# Side-chain changes in a nanobody designed against WcaH

The target was colanic acid biosynthesis protein WcaH, from Bacillota.

Target sequence: MIMDEKKFIANANIALQTPEQGLPTEIFDFVASVVPLVNVDLLIENEKHQILLAWRDDGENLGWHIPGGVLRFKETFQERIQKTALREIGCQVEIDDTPLKISEIISPYQRRGHAISLLYRCWLPTRYEIDNTLREERTDGYLQWHDSIPELIEGQKCYQKLLEKLCI

Starting nanobody, numbered sequentially: QVQLVESGGGLVQAGGSLRLSCAASGFTFNRYTTYWYRQAPGKEREWVAAILYDGSRKEYADSVKGRFTISRDNAKNTVYLQMNSLKPEDTAVYYCYVNKGGKYWGQGTQVTVSA

Here is the predicted structure of the unmutated complex.
């Protein structure tokens, strides 16, 4: 992909002003190519031992995944988890004190190929009901409770066995 | 502007095959996932299959795995659903669907599988 030097410089200046609000796409792609990223993933289980998954269709992935997000500059883990929960699920969550699992993910063939992913147990508010009214079944962001774990997207296969054990 | 037109439906005996087509126009087809859904009389519309914009990933409902194959030809702006080993419970109107900043459905094509 050919990058315009003037556009890159302009986007870099924008990123310096409010990096905590996210990065322009070209700047994010550059950073993701040269710095390990920190991700938080939200492991949400209900009283029936079902696990909440979301359908991803983002132009690279197609399939089920655990909701999650990339930590932004100067964010705490709790802040990113709550922003992810609000955006992807529609509510705030209770968050465990420490991550259940820390995964080192290195993908040698991808430009965005180095991440440290923190898996946190989270809980939805009592009686909160998943709302898919703005989504068709299995389109991007579609939420579903799973009592048996489907094949996860490639970047989350490291969670496959763990989640299968939790759905007993 | 966005148009999706399904074709290839018809009447077939159980165990038979059909190939559905979804012709797309009015948008950059090779940048979007295409989905197949179906709706049997008196039932909710249900997801059948999906194919990523470049065809590199395909997903199927459990009820059709091993029997249906989704594919795409981006040069012809067309998605296909090859349906083999058809059963009466596959009888439905089949729709293709794209999310391009909004929900876009085709008009559907009827598939009827007789015992």
């Amino acid at each position: 992909m050919i990058m315009d030097e003037k556009k890159f410089i302009a986007n870099a200046n924008i990123a310096l002003q409010t990096p905590e609000q996210g990065l322009p796409t070209e700047i994010f792609d550059f950073v993701a190519s040269v710095v390990p990223l920190v991700n938080v993933d939200l492991l949400i289980e209900n009283e029936k031992h079902q696990i909440l998954l979301a359908w991803r269709d983002d132009g690279e992935n197609l399939g089920w995944h655990i909701p999650g997000g990339v930590l932004r500059f100067k964010e705490t883990f709790q802040e990113r988890i709550q922003k992810t929960a609000l955006r992807e699920i529609g509510c705030q969550v209770e968050i465990d004190d420490t991550p259940l699992k820390i995964s080192e993910i290195i993908s040698p063939y991808q430009r965005r190929g180095h991440a440290i992913s923190l898996l946190y147990r989270c809980w939805l508010p009592t009686r909160y009901e998943i709302d898919n009214t703005l989504r068709e079944e299995r389109t991007d962001g579609y939420l579903q409770w799973h009592d048996s774990i489907p094949e996860l997207i490639e970047g989350q296969k490291c969670y496959q066995k763990l989640l299968e054990k939790l759905c007993i | 502007q966005v148009q999706l037109v399904e074709s290839g439906g018809g009447l077939v005996q159980a165990g038979g095959s059909l190939r559905l087509s979804c012709a797309a126009s009015g948008f950059t087809f090779n940048r979007y996932t295409t989905y197949w859904y179906r709706q049997a009389p008196g039932k909710e519309r249900e997801w059948v299959a999906a194919i990523l914009y470049d065809g590199s990933r395909k997903e199927y409902a459990d009820s059709v795995k091993g029997r249906f194959t989704i594919s795409r030809d981006n040069a012809k702006n067309t998605v296909y659903l090859q349906m083999n080993s058809l059963k009466p419970e596959d009888t439905a109107v089949y729709y293709c669907y794209v999310n391009k900043g909004g929900k876009y459905w085709g008009q559907g094509t009827q598939v009827t599988v007789s015992a």

All structures and effects described here were predicted computationally, and none was confirmed by experiment.

## K103R

K103R, in the binder's CDR3 loop, was expected to enhance affinity greatly. The starting nanobody had no reliable placement on WcaH. In the variant, R103 formed a salt bridge with target E136, hydrogen-bonded to the backbone of target T133 and L134, and rested against L134 and R135. Arginine's broad guanidinium group can engage several acceptors at once, which may have helped it hold this target loop. The variant became the current lead.

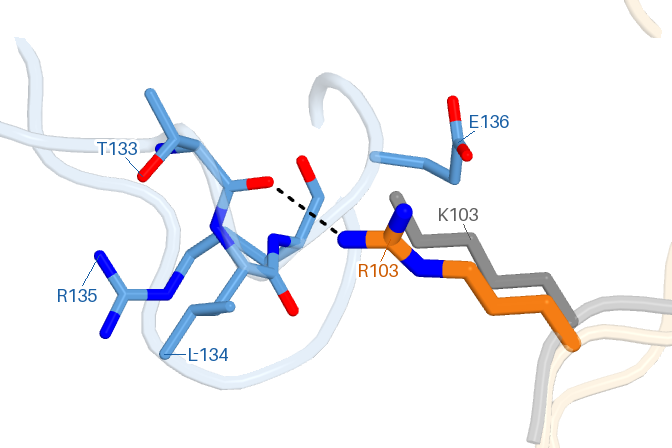
K103R beside target T133, L134, R135 and E136, with the old side chain gray, the new one orange and target residues blue. Dashes in these pictures mark polar contacts in a single prediction; the discussion ignores those that don't recur across predictions.

## A50V

A large reduction in affinity was expected from A50V, in CDR2. Alanine had only grazed target L62, and with valine the binder could not be placed confidently. The position may have lacked room for a branched side chain.

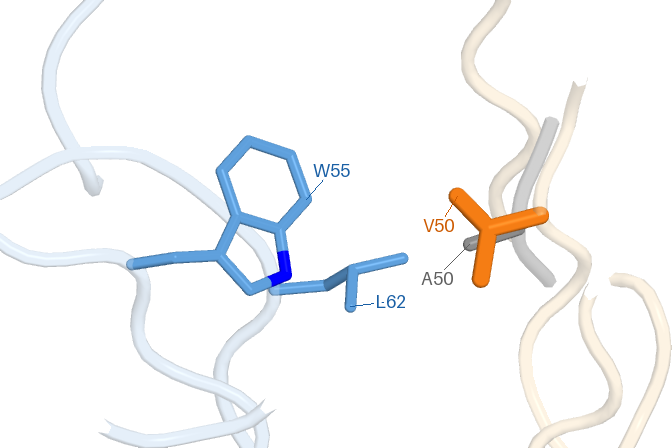
A50V with target W55 and L62.

## R57E

Reversing a CDR2 charge with R57E was expected to reduce affinity sharply. The arginine had lain against target L62, whereas the glutamate variant had no dependable pose. Repulsion from nearby acidic residues, such as target E60, was a plausible cause.

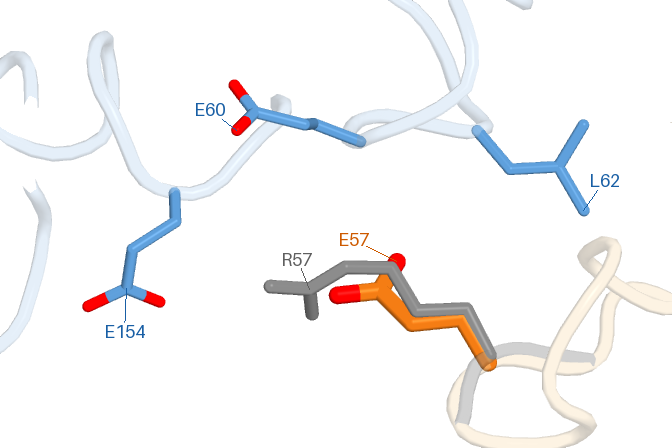
R57E laid onto the earlier design's pose, with target E60, L62 and E154.

## L52S

The CDR2 change L52S was expected to reduce affinity. Leucine had packed against target G59, E60 and L62, but the small, polar serine only brushed L62. New contacts elsewhere, binder Y37 with target E137 and binder R57 with target N61, apparently did not make up for the lost packing.

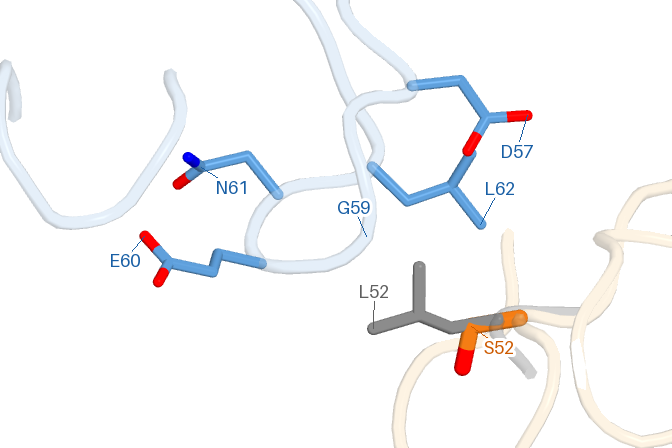
L52S with target D57, G59, E60, N61 and L62.

## L52A

L52A also lowered the expected affinity. Removing most of the side chain that had covered target G59, E60 and L62 left the binding geometry uncertain. Since alanine is nonpolar, the two results together suggested that lost bulk mattered, beyond any cost of serine's polarity.

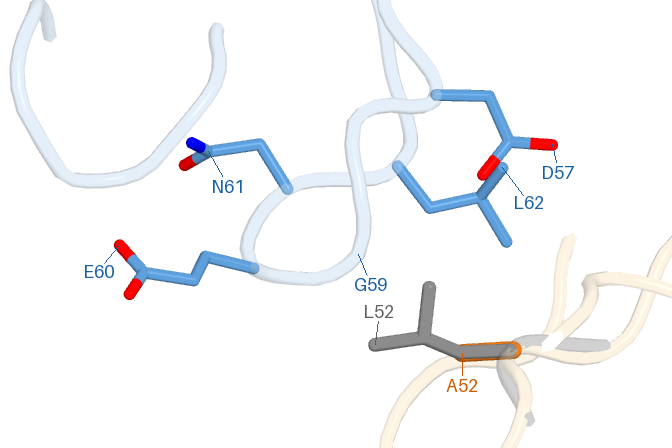
L52A with target D57, G59, E60, N61 and L62.

## R57K

With R57K, affinity was expected to rise. Lysine preserved the contact with target L62 and added a hydrogen bond to the backbone of target E60, while binder Y37 came to rest on target E137. Unlike glutamate, lysine kept the positive charge, and its slimmer tip may have fitted better than arginine's. This variant, carrying K103R and R57K, became the current lead.

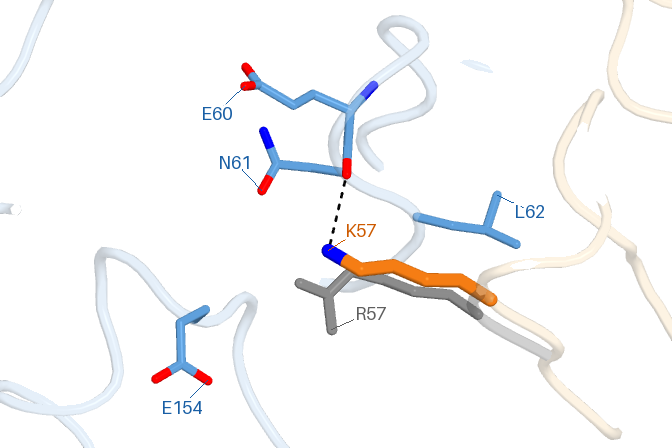
R57K with target E60, N61, L62 and E154.

## N99D

N99D, in CDR3, left the expected affinity essentially unchanged. Neither asparagine nor aspartate touched the target consistently. Binder R103 gained a hydrogen bond to the backbone of target R135, but without evident benefit, and the change was not kept.

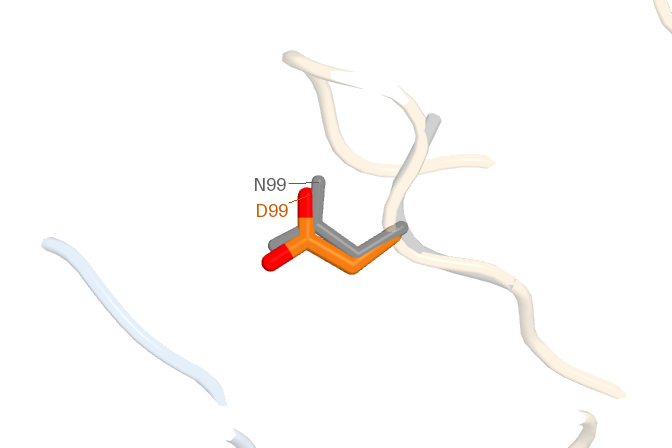
N99D, with no target residue close enough to draw.

## Y97H

The CDR3 change Y97H was expected to reduce affinity substantially. Tyrosine had packed against target E136 and T139, and the histidine variant gave no trustworthy complex. The smaller, more polar ring probably could not supply the same packing surface.

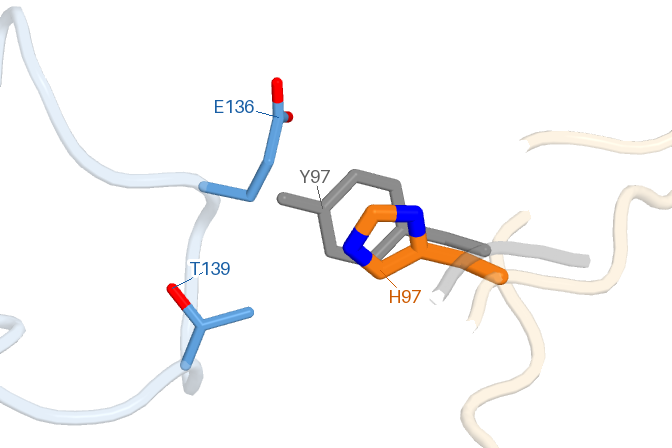
Y97H with target E136 and T139.

## Y97V

Expected affinity also fell steeply with Y97V. Without the tyrosine against target E136 and T139, the binder's placement was again unresolved. Valine is hydrophobic but short, so the position seemed to need the reach of a large ring.

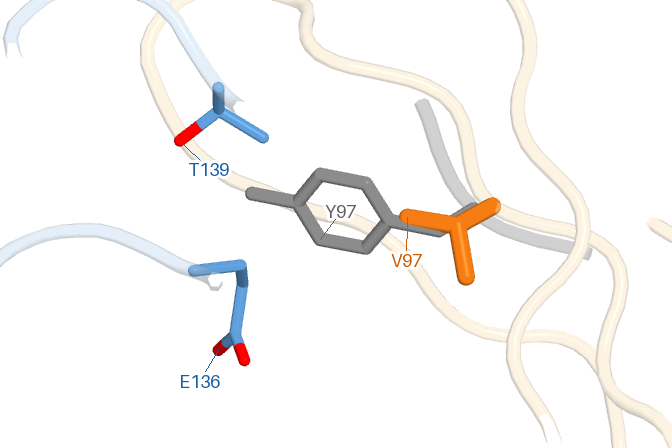
Y97V laid onto the earlier design's pose, with target E136 and T139.

## Y53L

Little difference in affinity was expected from Y53L, in CDR2. Leucine lay against target G59 as tyrosine had, and binder L52 regained contact with target E60. Covering this glycine apparently did not require an aromatic ring. The current lead retained Y53.

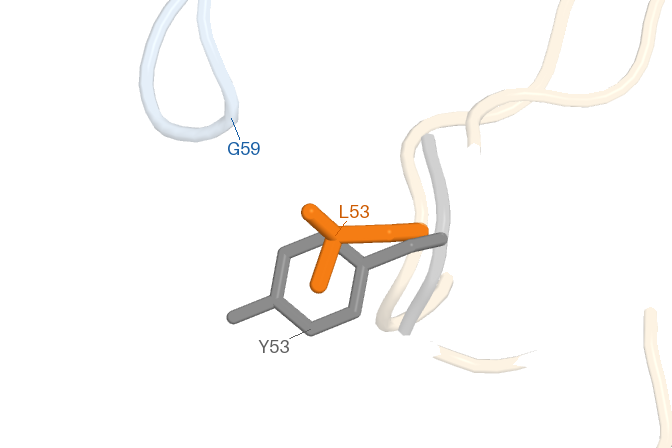
Y53L with target G59.

## R103Y

R103Y was expected to reduce affinity severely. Arginine had supplied the salt bridge to target E136, hydrogen bonds to the T133 and L134 backbone, and packing against L134 and R135. With tyrosine, no convincing pose emerged, perhaps because a neutral ring could not replace the charge pairing.

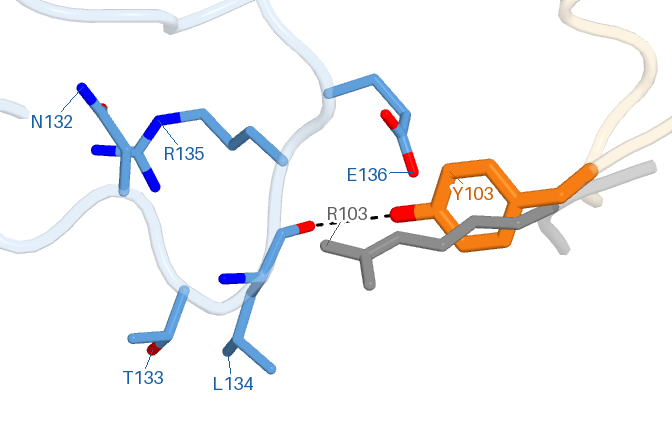
R103Y with target N132, T133, L134, R135 and E136.

## F29D

In CDR1, F29D was expected to enhance affinity. Neither residue made lasting contact with the target. Binder L52 gained packing against target E60, but binder K57 lost its hydrogen bond to that residue's backbone, and binder R103 lost those to target T133 and L134. These contacts did not explain the gain, although an indirect effect on CDR1 shape was possible. F29D joined R57K and K103R in the current lead.

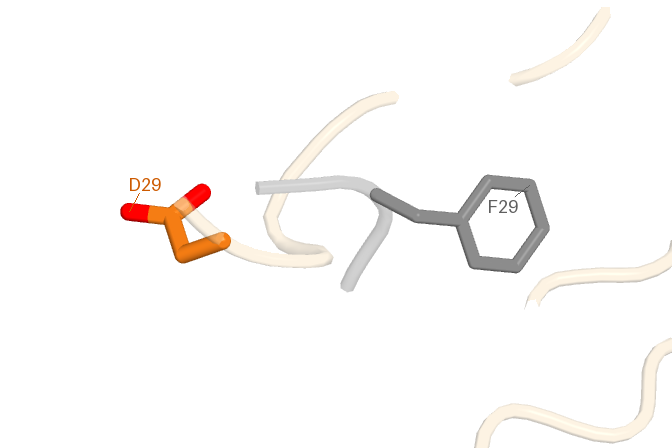
F29D, with the old binder laid onto the new pose and no target residue close enough to draw.

## R103K

The reversion R103K was expected to leave affinity about the same. In the current lead, arginine made only the salt bridge to target E136; lysine instead hydrogen-bonded to the backbone of target L134. Arginine's large early advantage thus appeared to depend on context, with either positive residue serving once R57K and F29D were present. R103 was retained.

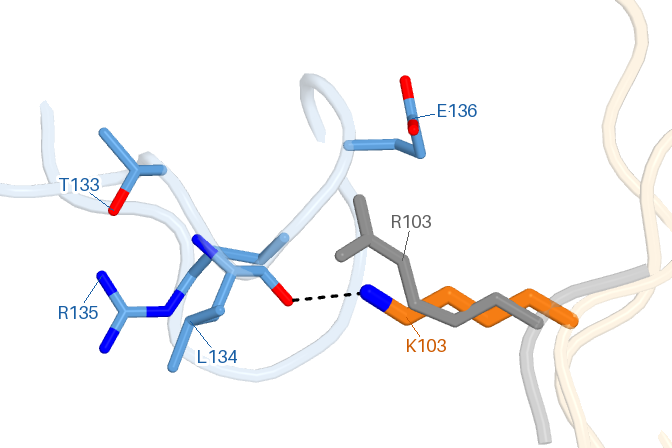
R103K with target T133, L134, R135 and E136.

## L52Y

L52Y brought a large drop in expected affinity. Leucine had fitted against target G59, E60 and L62, but the tyrosine variant could not be positioned reliably. The ring may have crowded this loop. Alongside serine and alanine, it pointed to a preference for intermediate size.

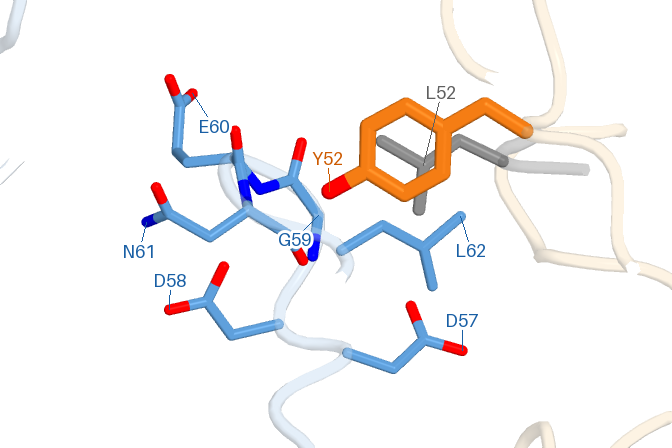
L52Y with target residues D57 through L62.

## Y35H

Affinity was expected to fall far with Y35H, in CDR1. Tyrosine had hydrogen-bonded to target D57 while packing against target R138 and T139. The histidine variant lacked a well-defined pose, possibly because its shorter side chain could not span both parts of the site.

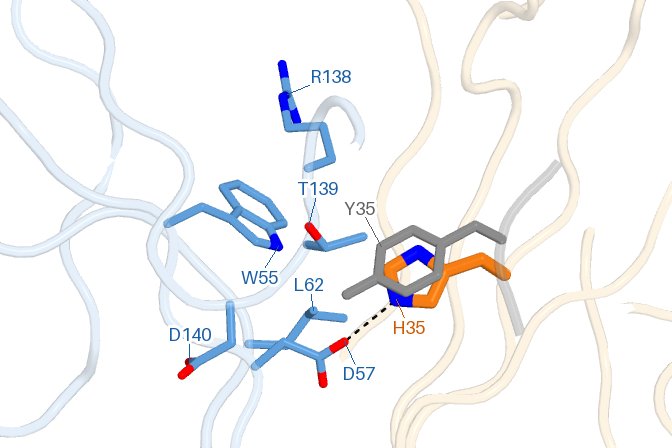
Y35H with nearby target residues, including D57, R138 and T139.

## D54I

The CDR2 change D54I was expected to reduce affinity greatly. Neither side chain engaged the target steadily, yet binder L52 and K57 both lost their packing against target L62. Aspartate often stabilizes tight turns, so the branched isoleucine may have distorted the loop that presented these neighbors.

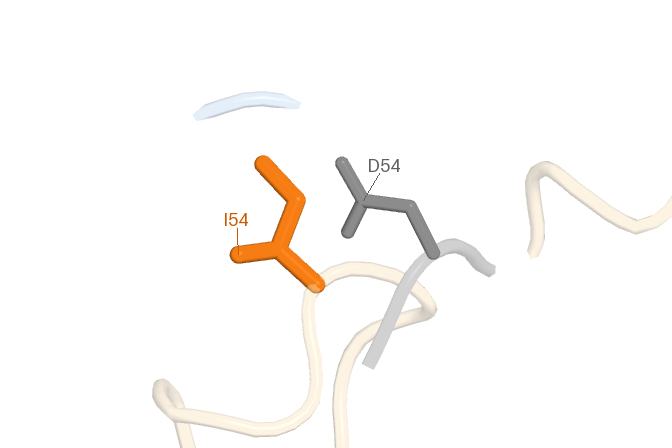
D54I, with no target residue close enough to draw.

## Y35R

For Y35R, the expectation was a major reduction in affinity. The change removed the tyrosine that had bonded to target D57 and lain against target R138 and T139, and no secure pose remained. Arginine could in principle pair with D57, but it lacked the ring and may have been repelled by R138.

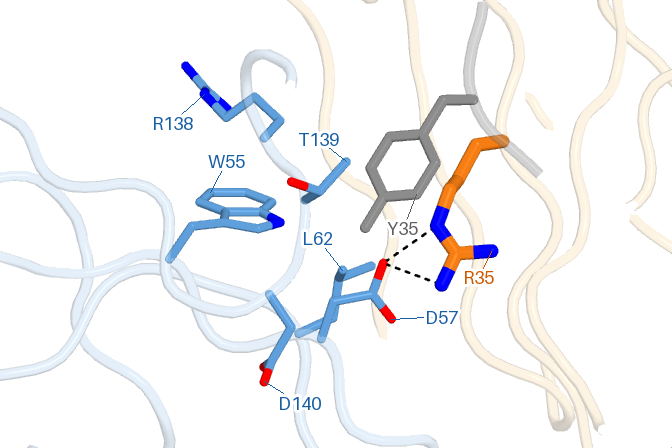
Y35R with nearby target residues, including D57, R138 and T139.

## F29D, R57K and K103R together

The best design overall carried F29D, R57K and K103R. It had a confidently predicted interface and was expected to have much higher affinity than the starting nanobody.

Final sequence: QVQLVESGGGLVQAGGSLRLSCAASGFTDNRYTTYWYRQAPGKEREWVAAILYDGSKKEYADSVKGRFTISRDNAKNTVYLQMNSLKPEDTAVYYCYVNKGGRYWGQGTQVTVSA

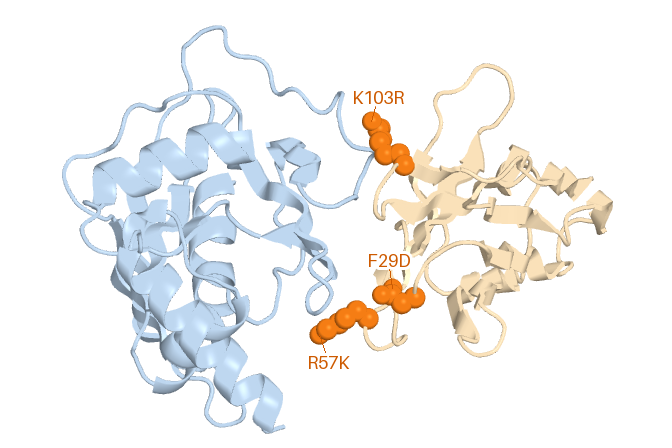
The final complex, with the target pale blue, the binder pale orange and the side chains changed by F29D, R57K and K103R as orange spheres.

The predictions favored a binder that surrounded the target loop from E136 to T139 with aromatic and positive side chains. Binder Y35 and Y97 packed there, and neither tolerated the replacements tried. Position 103 favored a positive charge, with arginine and lysine comparable in the final background. The binder's framework also contributed, although it was never varied: R45 formed a salt bridge with target E136, and Y37, W47 and W105 lay against the same loop.

Along the target stretch from W55 to L62, the predictions favored a medium-sized hydrophobic residue, leucine, at binder position 52, lysine at 57 and a small alanine at 50. Position 53 accepted tyrosine or leucine. Binder T33 and Y35 hydrogen-bonded to target D57, and binder E59 rested on target W55 and L62. Away from direct contact, aspartate was preferred to the hydrophobic alternatives at binder positions 29 and 54.

The binder changes to avoid, by these predictions, were replacing the tyrosines at 35 and 97, shrinking or enlarging L52, adding bulk at 50, giving up the positive charge at 57 or 103, and placing a branched hydrophobic residue at 54.